A tyrosine partway along a β-strand marks the site where an antibody Fv is modelled against its target, a DUF1488 domain-containing protein from Paracoccus. All structures and binding effects here are computed, and would take experiments to confirm.

Target sequence: MTTTTADRNFIEISTCPGKAFFFVSLVADLGVDGEMYRQMVCTGRSYEEAIMRAEKAARAAGVAVVDRVV

Starting Fv: VH: EVQLVESGGGLVQPGGSLRLSCVASGLISDTYTISWVRQAPGKGLEWVSAIRLRSGRTYYSDSVKGRFTISRDSSMNTLYLQMDSLRVEDTAVYFCARSDGYYSGDRVIYNMRFDYWGQGTLVTVSS VL: QSVVTQPPSVSAAPGQKVTISCSGGSFKEFLFSASWYQQLPGTAPKLLIYDNIMRPSGIPDRFSGSKSGTSATLDITGLQTGDEADYYCGTFDISLSAVVFGGGTKLTVL

In silico complex, binder last:
């Protein structure tokens, strides 16, 4: 099974200071060591909402979730 | 303070060549990406090309691939767009625009939003 | 570049609200991140919104962005005559490895 772009790409969950808001981003490897592309694809007002949306985005993109909150 | 100034536009015949310059001041980070974005008369915006300042890696839209070359002269803080085999449909105002980026550990994290733009230079391809 | 669709024009009176939508194949659900640009007549574009909802410093909060499914939206409230401009959405299309802009929306303030 190949997850070609997915081998190096991922969905990232992050938050702001105070954890009042959560960000879900697609992080894509640009094929050059040390270069990544990030775009914020959705948000969540709670960690539970953010993880649910991250899992949907990861499934759609065929990639893993990387959780930077915990 | 970031400032971008394009020059080198003009009138050229189909099949001809032209070289555009983008003089960039206030570029204090090698994490930036500089793009050329064009706008044909009465039309919308079209991304053309980009260069990563750190790596020098270049990117092109399918519409210009093989005909246009983006490059950088870091000693002059100037970026170039060499346009060869020009066509009438290349007629446009050409802007240079910046996308920022940042370090996360040893990695550079890029985006492709354009937070600074020059005022553009007009290229007219006509017989 | 018919991959991204915007209405060609919108209009409203001063003080009212307008909504400009952006959609198309580059706007895959859960995968896109939209930016919005204002282009006043005879000027370069100016970034209004990035990452679907974020405002750069200096952009008033009467400009707001949102995302629903496969569509991005720019809302402008408290409409002023100085808002009369062309508005473009844009996104990085992963499959094309390229930035794609919408065709633009001309806003007229009556």
């Amino acid at each position: 099974m190949t997850t070609t772009t997915a081998d190096r790409n991922f969905i990232e969950i992050s938050t702001c200071p105070g954890k009042a808001f959560f960000f879900v981003s697609l992080v894509a490897d640009l094929g050059v060591d040390g270069e990544m592309y990030r775009q914020m694809v959705c948000t969540g007002r709670s960690y539970e909402e953010a993880i649910m949306r991250a899992e949907k985005a990861a499934r759609a993109a065929g990639v893993a979730v990387v959780d930077r909150v915990v | 303070e970031v400032q971008l100034v394009e020059s080198g536009g003009g009138l050229v015949q189909p099949g001809g060549s032209l070289r555009l310059s983008c003089v960039a001041s206030g570029l204090i980070s090698d994490t930036y990406t500089i793009s050329w974005v064009r706008q044909a008369p009465g039309k919308g915006l079209e991304w053309v090309s980009a260069i990563r300042l750190r790596s020098g890696r270049t990117y092109y839209s399918d519409s210009v691939k093989g005909r246009f070359t983006i490059s950088r002269d870091s000693s002059m803080n100037t970026l170039y767009l060499q346009m060869d085999s020009l066509r009438v449909e290349d007629t446009a105002v050409y802007f240079c625009a910046r996308s920022d980026g940042y370090y996360s550990g040893d990695r550079v994290i890029y985006n492709m939003r354009f937070d600074y733009w020059g005022q553009g230079t007009l290229v007219t391809v006509s017989s | 570049q018919s991959v991204v669709t915007q209405p060609p024009s919108v209009s409203a009176a001063p003080g009212q609200k307008v909504t400009i939508s952006c959609s198309g194949g580059s706007f895959k659900e859960f995968l896109f991140s939209a930016s919005w640009y204002q282009q006043l007549p005879g000027t370069a574009p100016k970034l209004l919104i990035y990452d679907n909802i974020m405002r750069p410093s200096g952009i008033p909060d009467r400009f707001s962005g949102s995302k629903s499914g496969t569509s991005a939206t720019l809302d402008i409230t408290g409409l002023q005559t100085g808002d009369e401009a062309d508005y473009y959405c844009g996104t990085f299309d992963i499959s094309l490895s390229a930035v794609v802009f919408g065709g633009g929306t001309k806003l007229t303030v009556l």

The prefixes H: and L: mark the binder's heavy and light chains, and unprefixed residues belong to the target. Numbering runs sequentially along each chain and follows no antibody scheme. In the starting design, CDR-H3 pairs its backbone with Gly34, Met36 and Arg38, while the light chain covers Tyr37, the strand from Gln39 to Val41, and a neighbouring helix.

Under L:D51Y, predicted affinity for the target goes down from that of the starting design. L:Asp51 in CDR-L2 rests against Met40, and the variant has no reliable pose. A tyrosine ring may be too bulky where this loop approaches the strand.

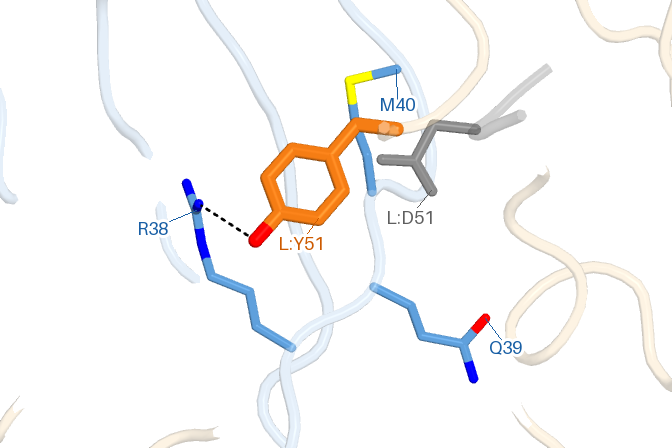
L:D51Y, with the old side chain in gray, the new one in orange, and target residues Arg38, Gln39 and Met40 in blue. Only one of the repeated predictions is pictured each time, with dashes for its possible hydrogen bonds; the description keeps to bonds found in a majority of the models.

If the starting design is edited by L:F32I + L:F92Y, it is expected to bind less strongly. L:Phe32 in CDR-L1 only grazes Gln39, Met40 and Val41, whereas L:Phe92 in CDR-L3 lies against Tyr37. Burying a new hydroxyl there could be costly, but the variant cannot be placed with confidence and either edit may be responsible.

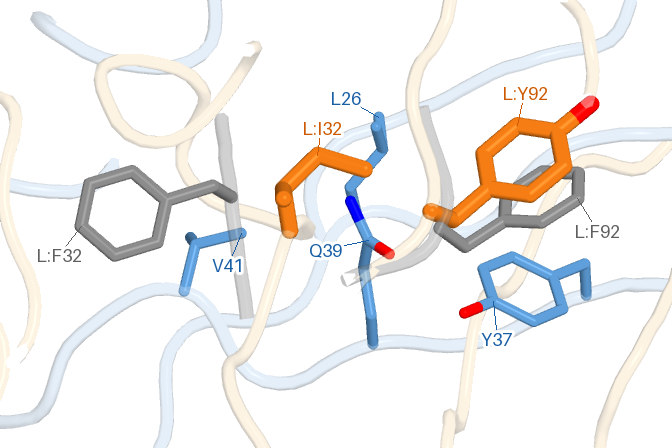
L:F32I + L:F92Y laid onto the earlier pose, with Leu26, Tyr37, Gln39 and Val41.

H:R107T + L:L31G produces weaker predicted binding. H:Arg107 in CDR-H3 lies over Gly34 and Met36, and L:Leu31 in CDR-L1 touches Ala61 while making a backbone hydrogen bond to Gln39. No dependable pose shows what replaces these contacts, though glycine may make CDR-L1 too flexible.

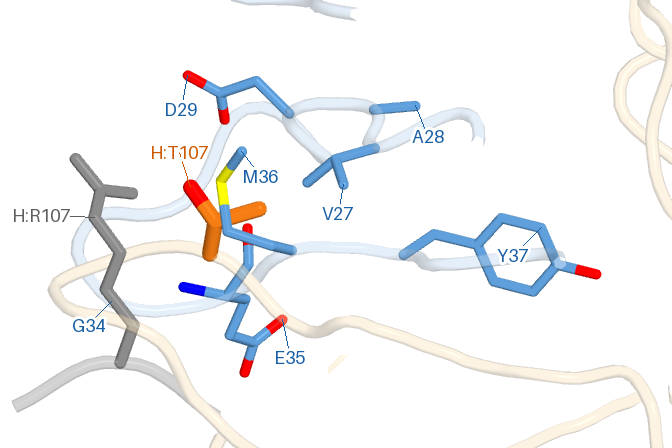
H:R107T laid onto the earlier pose, with target residues including Gly34, Glu35 and Met36.

Introducing H:S55G + H:Y102I + L:N52T is predicted to lower binding. Each original residue makes a hydrogen bond: H:Ser55 in CDR-H2 to Glu35, H:Tyr102 in CDR-H3 to Arg38, and L:Asn52 in CDR-L2 to the Met40 backbone. Removing or moving these polar groups plausibly explains the loss, although the new arrangement is uncertain.

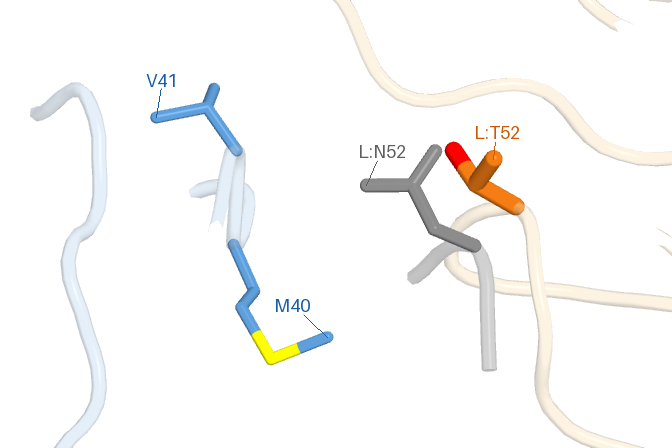
L:N52T beside Met40 and Val41.

Compared with the starting design, still the best so far, the binder carrying H:R107F + H:M112G + L:S97K shows a gain in predicted affinity. H:Phe107 keeps the arginine's contacts with Gly34 and Met36. In the same loop, H:Gly112 trades methionine packing against Tyr37 for a backbone hydrogen bond to it. L:Lys97 in CDR-L3 reaches Leu30, where the shorter serine had no lasting contact. Glu35 also changes partners, losing H:Ser55 and gaining H:Arg52 and H:Tyr59. No single edit can be credited, and all three are carried forward.

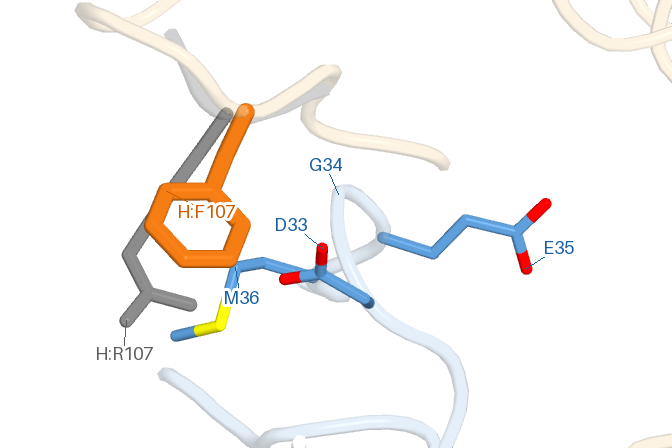
H:R107F beside Asp33, Gly34, Glu35 and Met36.

The computed outcome for H:F107T + L:L31D, against the best design so far, is a gain. H:Thr107 touches Met36 but not Gly34, and L:Asp31 keeps the backbone bond to Gln39 while giving up leucine's packing against Val41 and Ala57. Elsewhere, L:Phe30 settles on Ala60 and Ala61 and H:Arg57 forms a salt bridge with Asp33, although H:Val108 loses its backbone pairing. Both edits are kept. Since H:Thr107 also appeared in a weaker variant, that earlier loss probably reflects L:L31G or the different background.

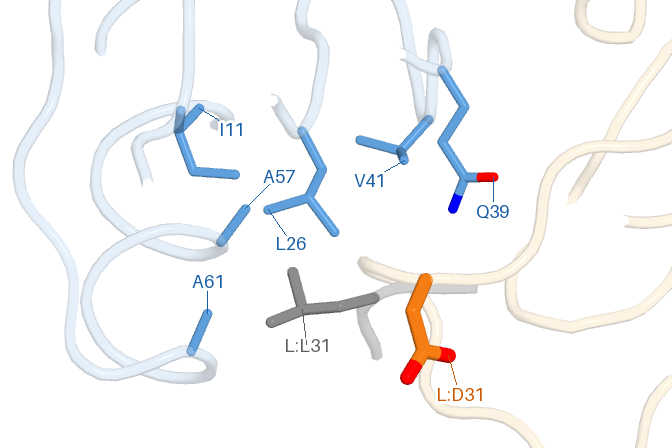
L:L31D among Leu26, Gln39, Val41, Ala57 and Ala61.

Under H:Y59K, modelled affinity goes up. H:Tyr59 in CDR-H2 hydrogen-bonds to Glu35, whereas the lysine has no persistent target contact. H:Ser55 regains Glu35 and H:Thr107 extends over Gly34 and Glu35, while the salt bridge to Asp33 is lost. The benefit may come from this rearrangement, or from added positive charge near an acidic patch. The edit is carried forward.

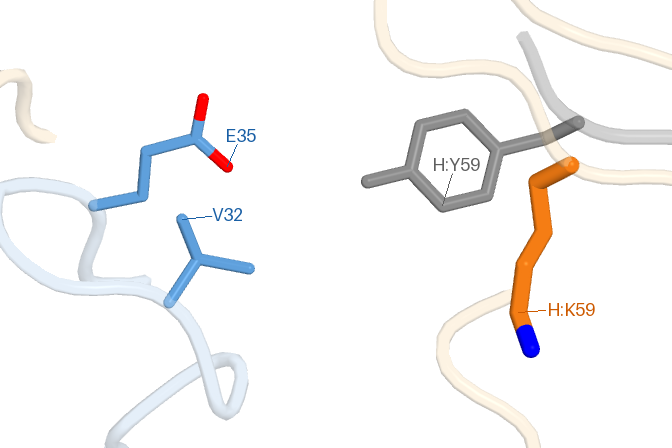
H:Y59K near Val32 and Glu35.

If this binder is edited by H:Y110L + L:S33Y, it is predicted to bind far less strongly. H:Tyr110 in CDR-H3 contacts Leu30 and Glu35 and pairs its backbone with Met36 and Arg38. L:Ser33 in CDR-L1 sits against Gln39 and hydrogen-bonds to the Met40 backbone. The variant has no credible pose, perhaps because it removes a ring from one snug position and forces one into another.

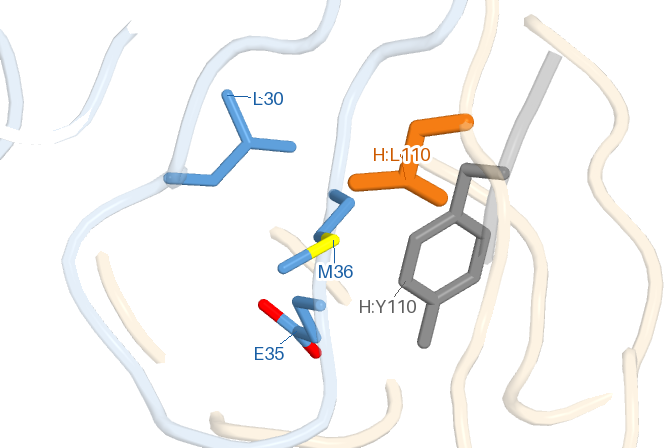
H:Y110L beside Leu30, Glu35 and Met36.

What H:R113G produces is weaker computed binding. Neither residue at this CDR-H3 position holds a target contact, and the variant even gains interactions elsewhere, including a salt bridge from H:Arg57 to Glu35. The contacts do not explain the loss; a looser loop is one possibility.

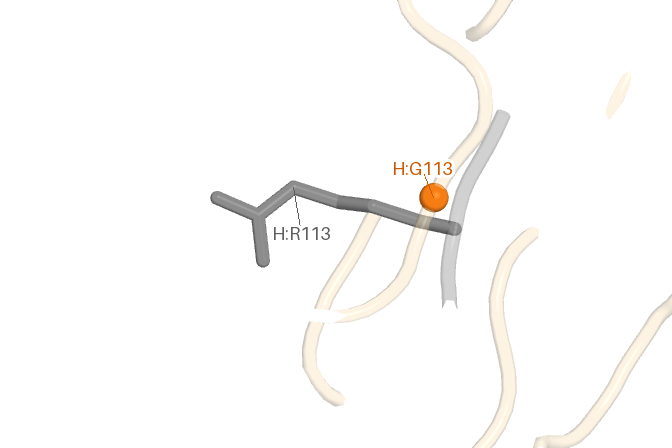
H:R113G, with no target residue close enough to be drawn.

Introducing H:N111I + L:I53S is expected to lower binding sharply. H:Asn111 in CDR-H3 only brushes Tyr37 and Arg38, while L:Ile53 in CDR-L2 covers the hydrophobic pair Phe21 and Met40. Serine would cover them poorly, but the pose is unresolved and the heavy-chain edit may also disturb its loop.

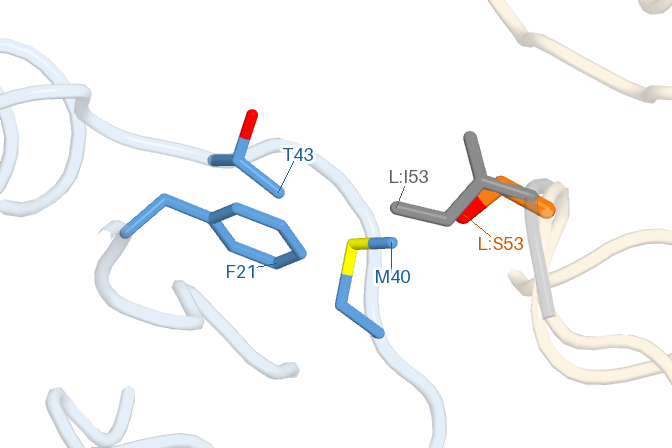
L:I53S laid onto the earlier pose, with Phe21, Met40 and Thr43.

In comparison to the best design so far, the binder carrying H:Y110D + L:F32Q shows a large loss of predicted affinity. In a shifted pose, H:Asp110 retains the backbone pairing with Met36 and Arg38 and touches Tyr37, but lacks the tyrosine's contacts with Leu30 and Glu35. L:Gln32 remains marginal, just reaching Gln39. Backbone pairing alone thus appears insufficient, and a carboxylate may be unwelcome near Glu35.

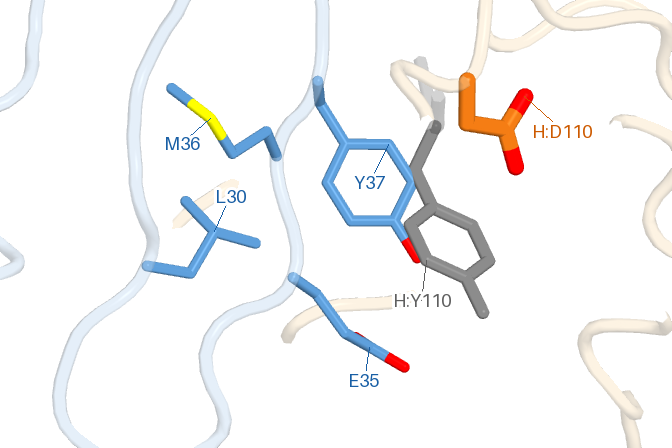
H:Y110D beside Leu30, Glu35, Met36 and Tyr37.

The modelled outcome for H:Y110I + L:D31Y + L:F92M, against the best design so far, is a large loss. The edits replace H:Tyr110 on the strand, L:Asp31 at Gln39, and L:Phe92 against Leu30 and Tyr37. No trustworthy pose emerges. Losing aromatic rings around Leu30 is a plausible cause, though the effects cannot be separated.

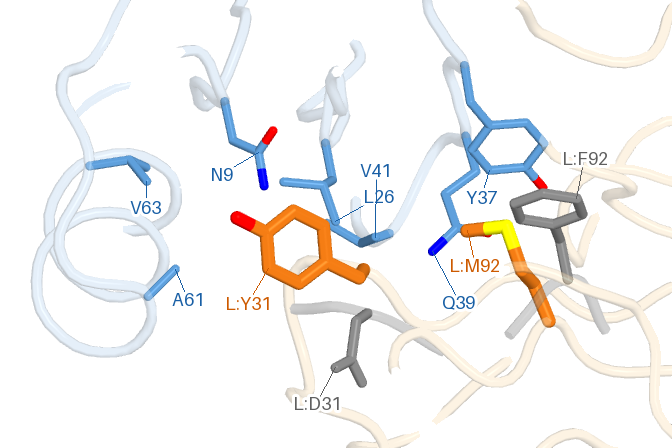
L:D31Y + L:F92M laid onto the earlier pose, with Leu26, Tyr37, Gln39, Val41 and Ala61.

Under H:R52W + H:Y110L + L:S33M, predicted affinity falls steeply. Tryptophan cannot reproduce the salt bridge from H:Arg52 in CDR-H2 to Glu35, leucine lacks the ring of H:Tyr110, and methionine puts a long nonpolar chain where L:Ser33 meets the Met40 backbone. Any of these could matter, as the variant cannot be positioned reliably.

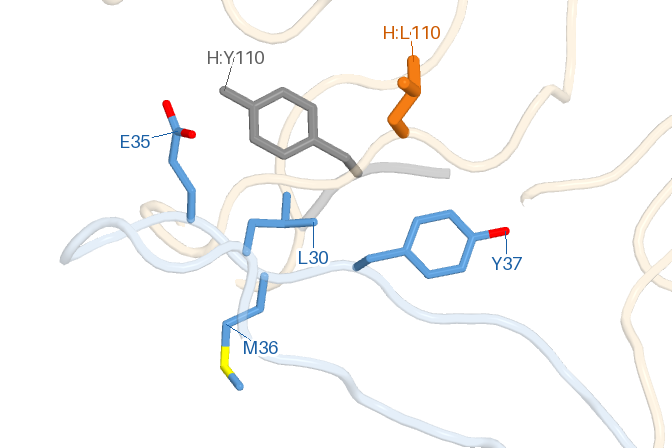
H:Y110L laid onto the earlier pose, with Leu30, Glu35, Met36 and Tyr37.

Edited by H:S55G + L:F30L + L:I94V, the binder is expected to bind much less strongly. H:Gly55 loses the hydrogen bond to Glu35. In CDR-L1, L:Leu30 touches Val41 instead of the helix at Ala60 and Ala61. In CDR-L3, L:Val94 meets the target's Leu30, where isoleucine spanned Leu26, Ala28 and Tyr37. New salt bridges from H:Arg57 and H:Lys59 to Glu35 apparently do not compensate.

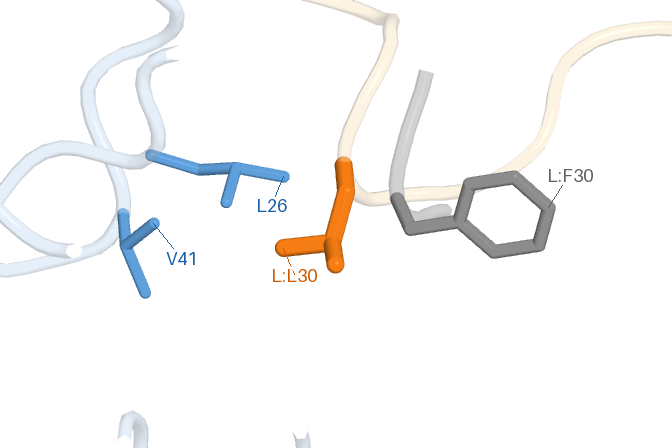
L:F30L with Leu26 and Val41, the old binder laid onto the new pose.

L:F30D + L:S33T produces much weaker modelled binding. L:Asp30 leaves the helix and only skims Gln39, Met40 and Val41, while L:Thr33 keeps the bond to the Met40 backbone but loses the packing against Gln39. The pose shifts. A charged group probably suits the alanine surface poorly, and threonine's extra methyl may crowd the strand.

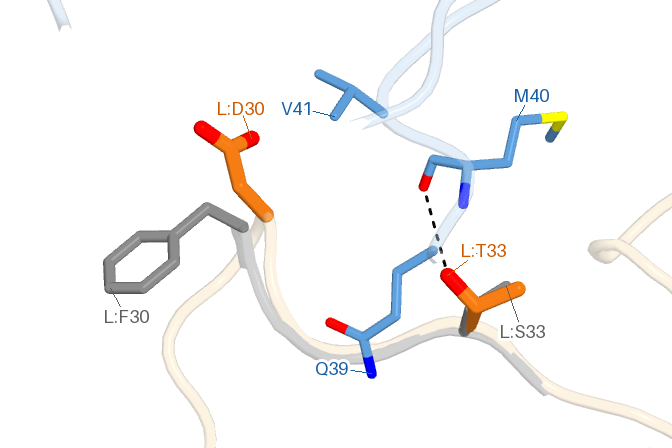
L:F30D + L:S33T with Gln39, Met40 and Val41, the old binder laid onto the new pose.

Introducing H:D106E + L:F92L lowers predicted binding. H:Asp106 in CDR-H3 scarcely reaches Gly34, and glutamate makes no stable contact. L:Leu92 still meets Leu30 and Tyr37, but the pose moves, separating H:Ser55 from Glu35 and H:Arg57 from Val32. The phenylalanine ring may help set the binder's orientation.

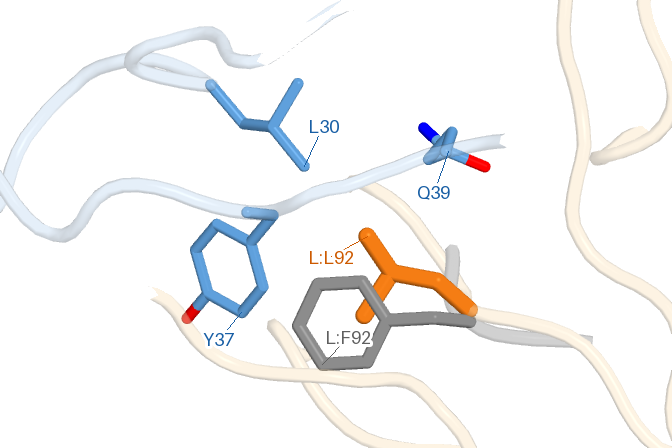
L:F92L with Leu30, Tyr37 and Gln39, the old binder laid onto the new pose.

Compared with the best design so far, the binder carrying L:M54F shows essentially no change in computed affinity. Either side chain at this CDR-L2 position lies against Phe23, suggesting some latitude in hydrophobic shape, although L:Ile53 loses Phe21. The edit is not kept.

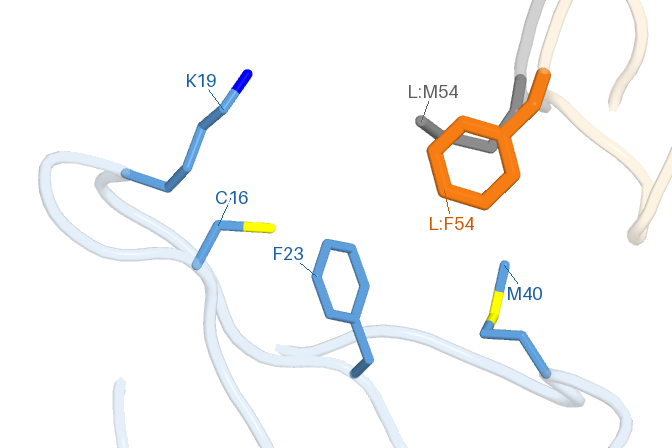
L:M54F among Cys16, Lys19, Phe23 and Met40.

The predicted outcome for H:S104D, against the best design so far, is a loss. Neither serine nor aspartate at this CDR-H3 position steadily contacts the target. Elsewhere, L:Met54 loses Phe23 and L:Lys97 gains a hydrogen bond to the Leu30 backbone, changes that offer no clear explanation.

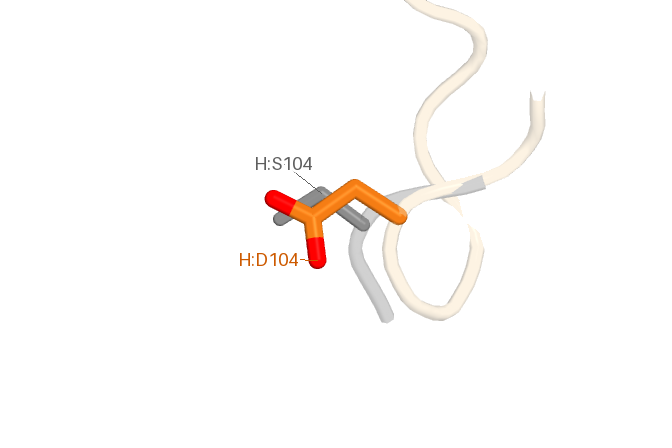
H:S104D, with no target residue near enough to be shown.

The best design overall is the variant obtained with H:Y59K. It differs from the start by H:Y59K + H:R107T + H:M112G + L:L31D + L:S97K and is predicted to bind far better, with a moderately confident interface.

Final Fv: VH: EVQLVESGGGLVQPGGSLRLSCVASGLISDTYTISWVRQAPGKGLEWVSAIRLRSGRTKYSDSVKGRFTISRDSSMNTLYLQMDSLRVEDTAVYFCARSDGYYSGDTVIYNGRFDYWGQGTLVTVSS VL: QSVVTQPPSVSAAPGQKVTISCSGGSFKEFDFSASWYQQLPGTAPKLLIYDNIMRPSGIPDRFSGSKSGTSATLDITGLQTGDEADYYCGTFDISLKAVVFGGGTKLTVL

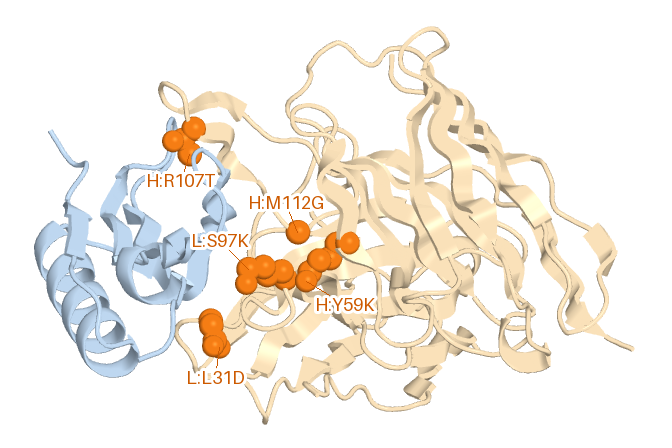
The whole final complex, with the target in pale blue, the binder in pale orange, and side chains that differ from the start as orange spheres.

The predictions favor a binder that follows the target's backbone from Gly34 to Val41. In the final model, H:Val108 and H:Tyr110 pair with Gly34, Met36 and Arg38, L:Asp31 makes a backbone bond to Gln39, and the small polar residues L:Ser33, L:Asp51 and L:Asn52 bond to the Met40 backbone. Around this strand they favor large aromatic or aliphatic side chains: H:Tyr110 and L:Phe92 at Leu30, L:Phe92 and L:Ile94 at Tyr37, L:Phe30 on the helix alanines, and L:Ile53 at Phe21 and Met40. Glu35 appears to suit a basic, hydrogen-bonding CDR-H2, with H:Arg52 and H:Ser55 in contact and H:Lys59 nearby.

There is room for variation at H:107, L:31 and L:54. The predictions argue against enlarging L:Ser33 or L:Asp51, and against replacing H:Tyr110, L:Phe30, L:Phe92 or L:Ile53, although most of that evidence comes from combined edits. They also favor retaining H:Ser104 and H:Arg113, where single edits lower expected binding even though neither residue holds a target contact.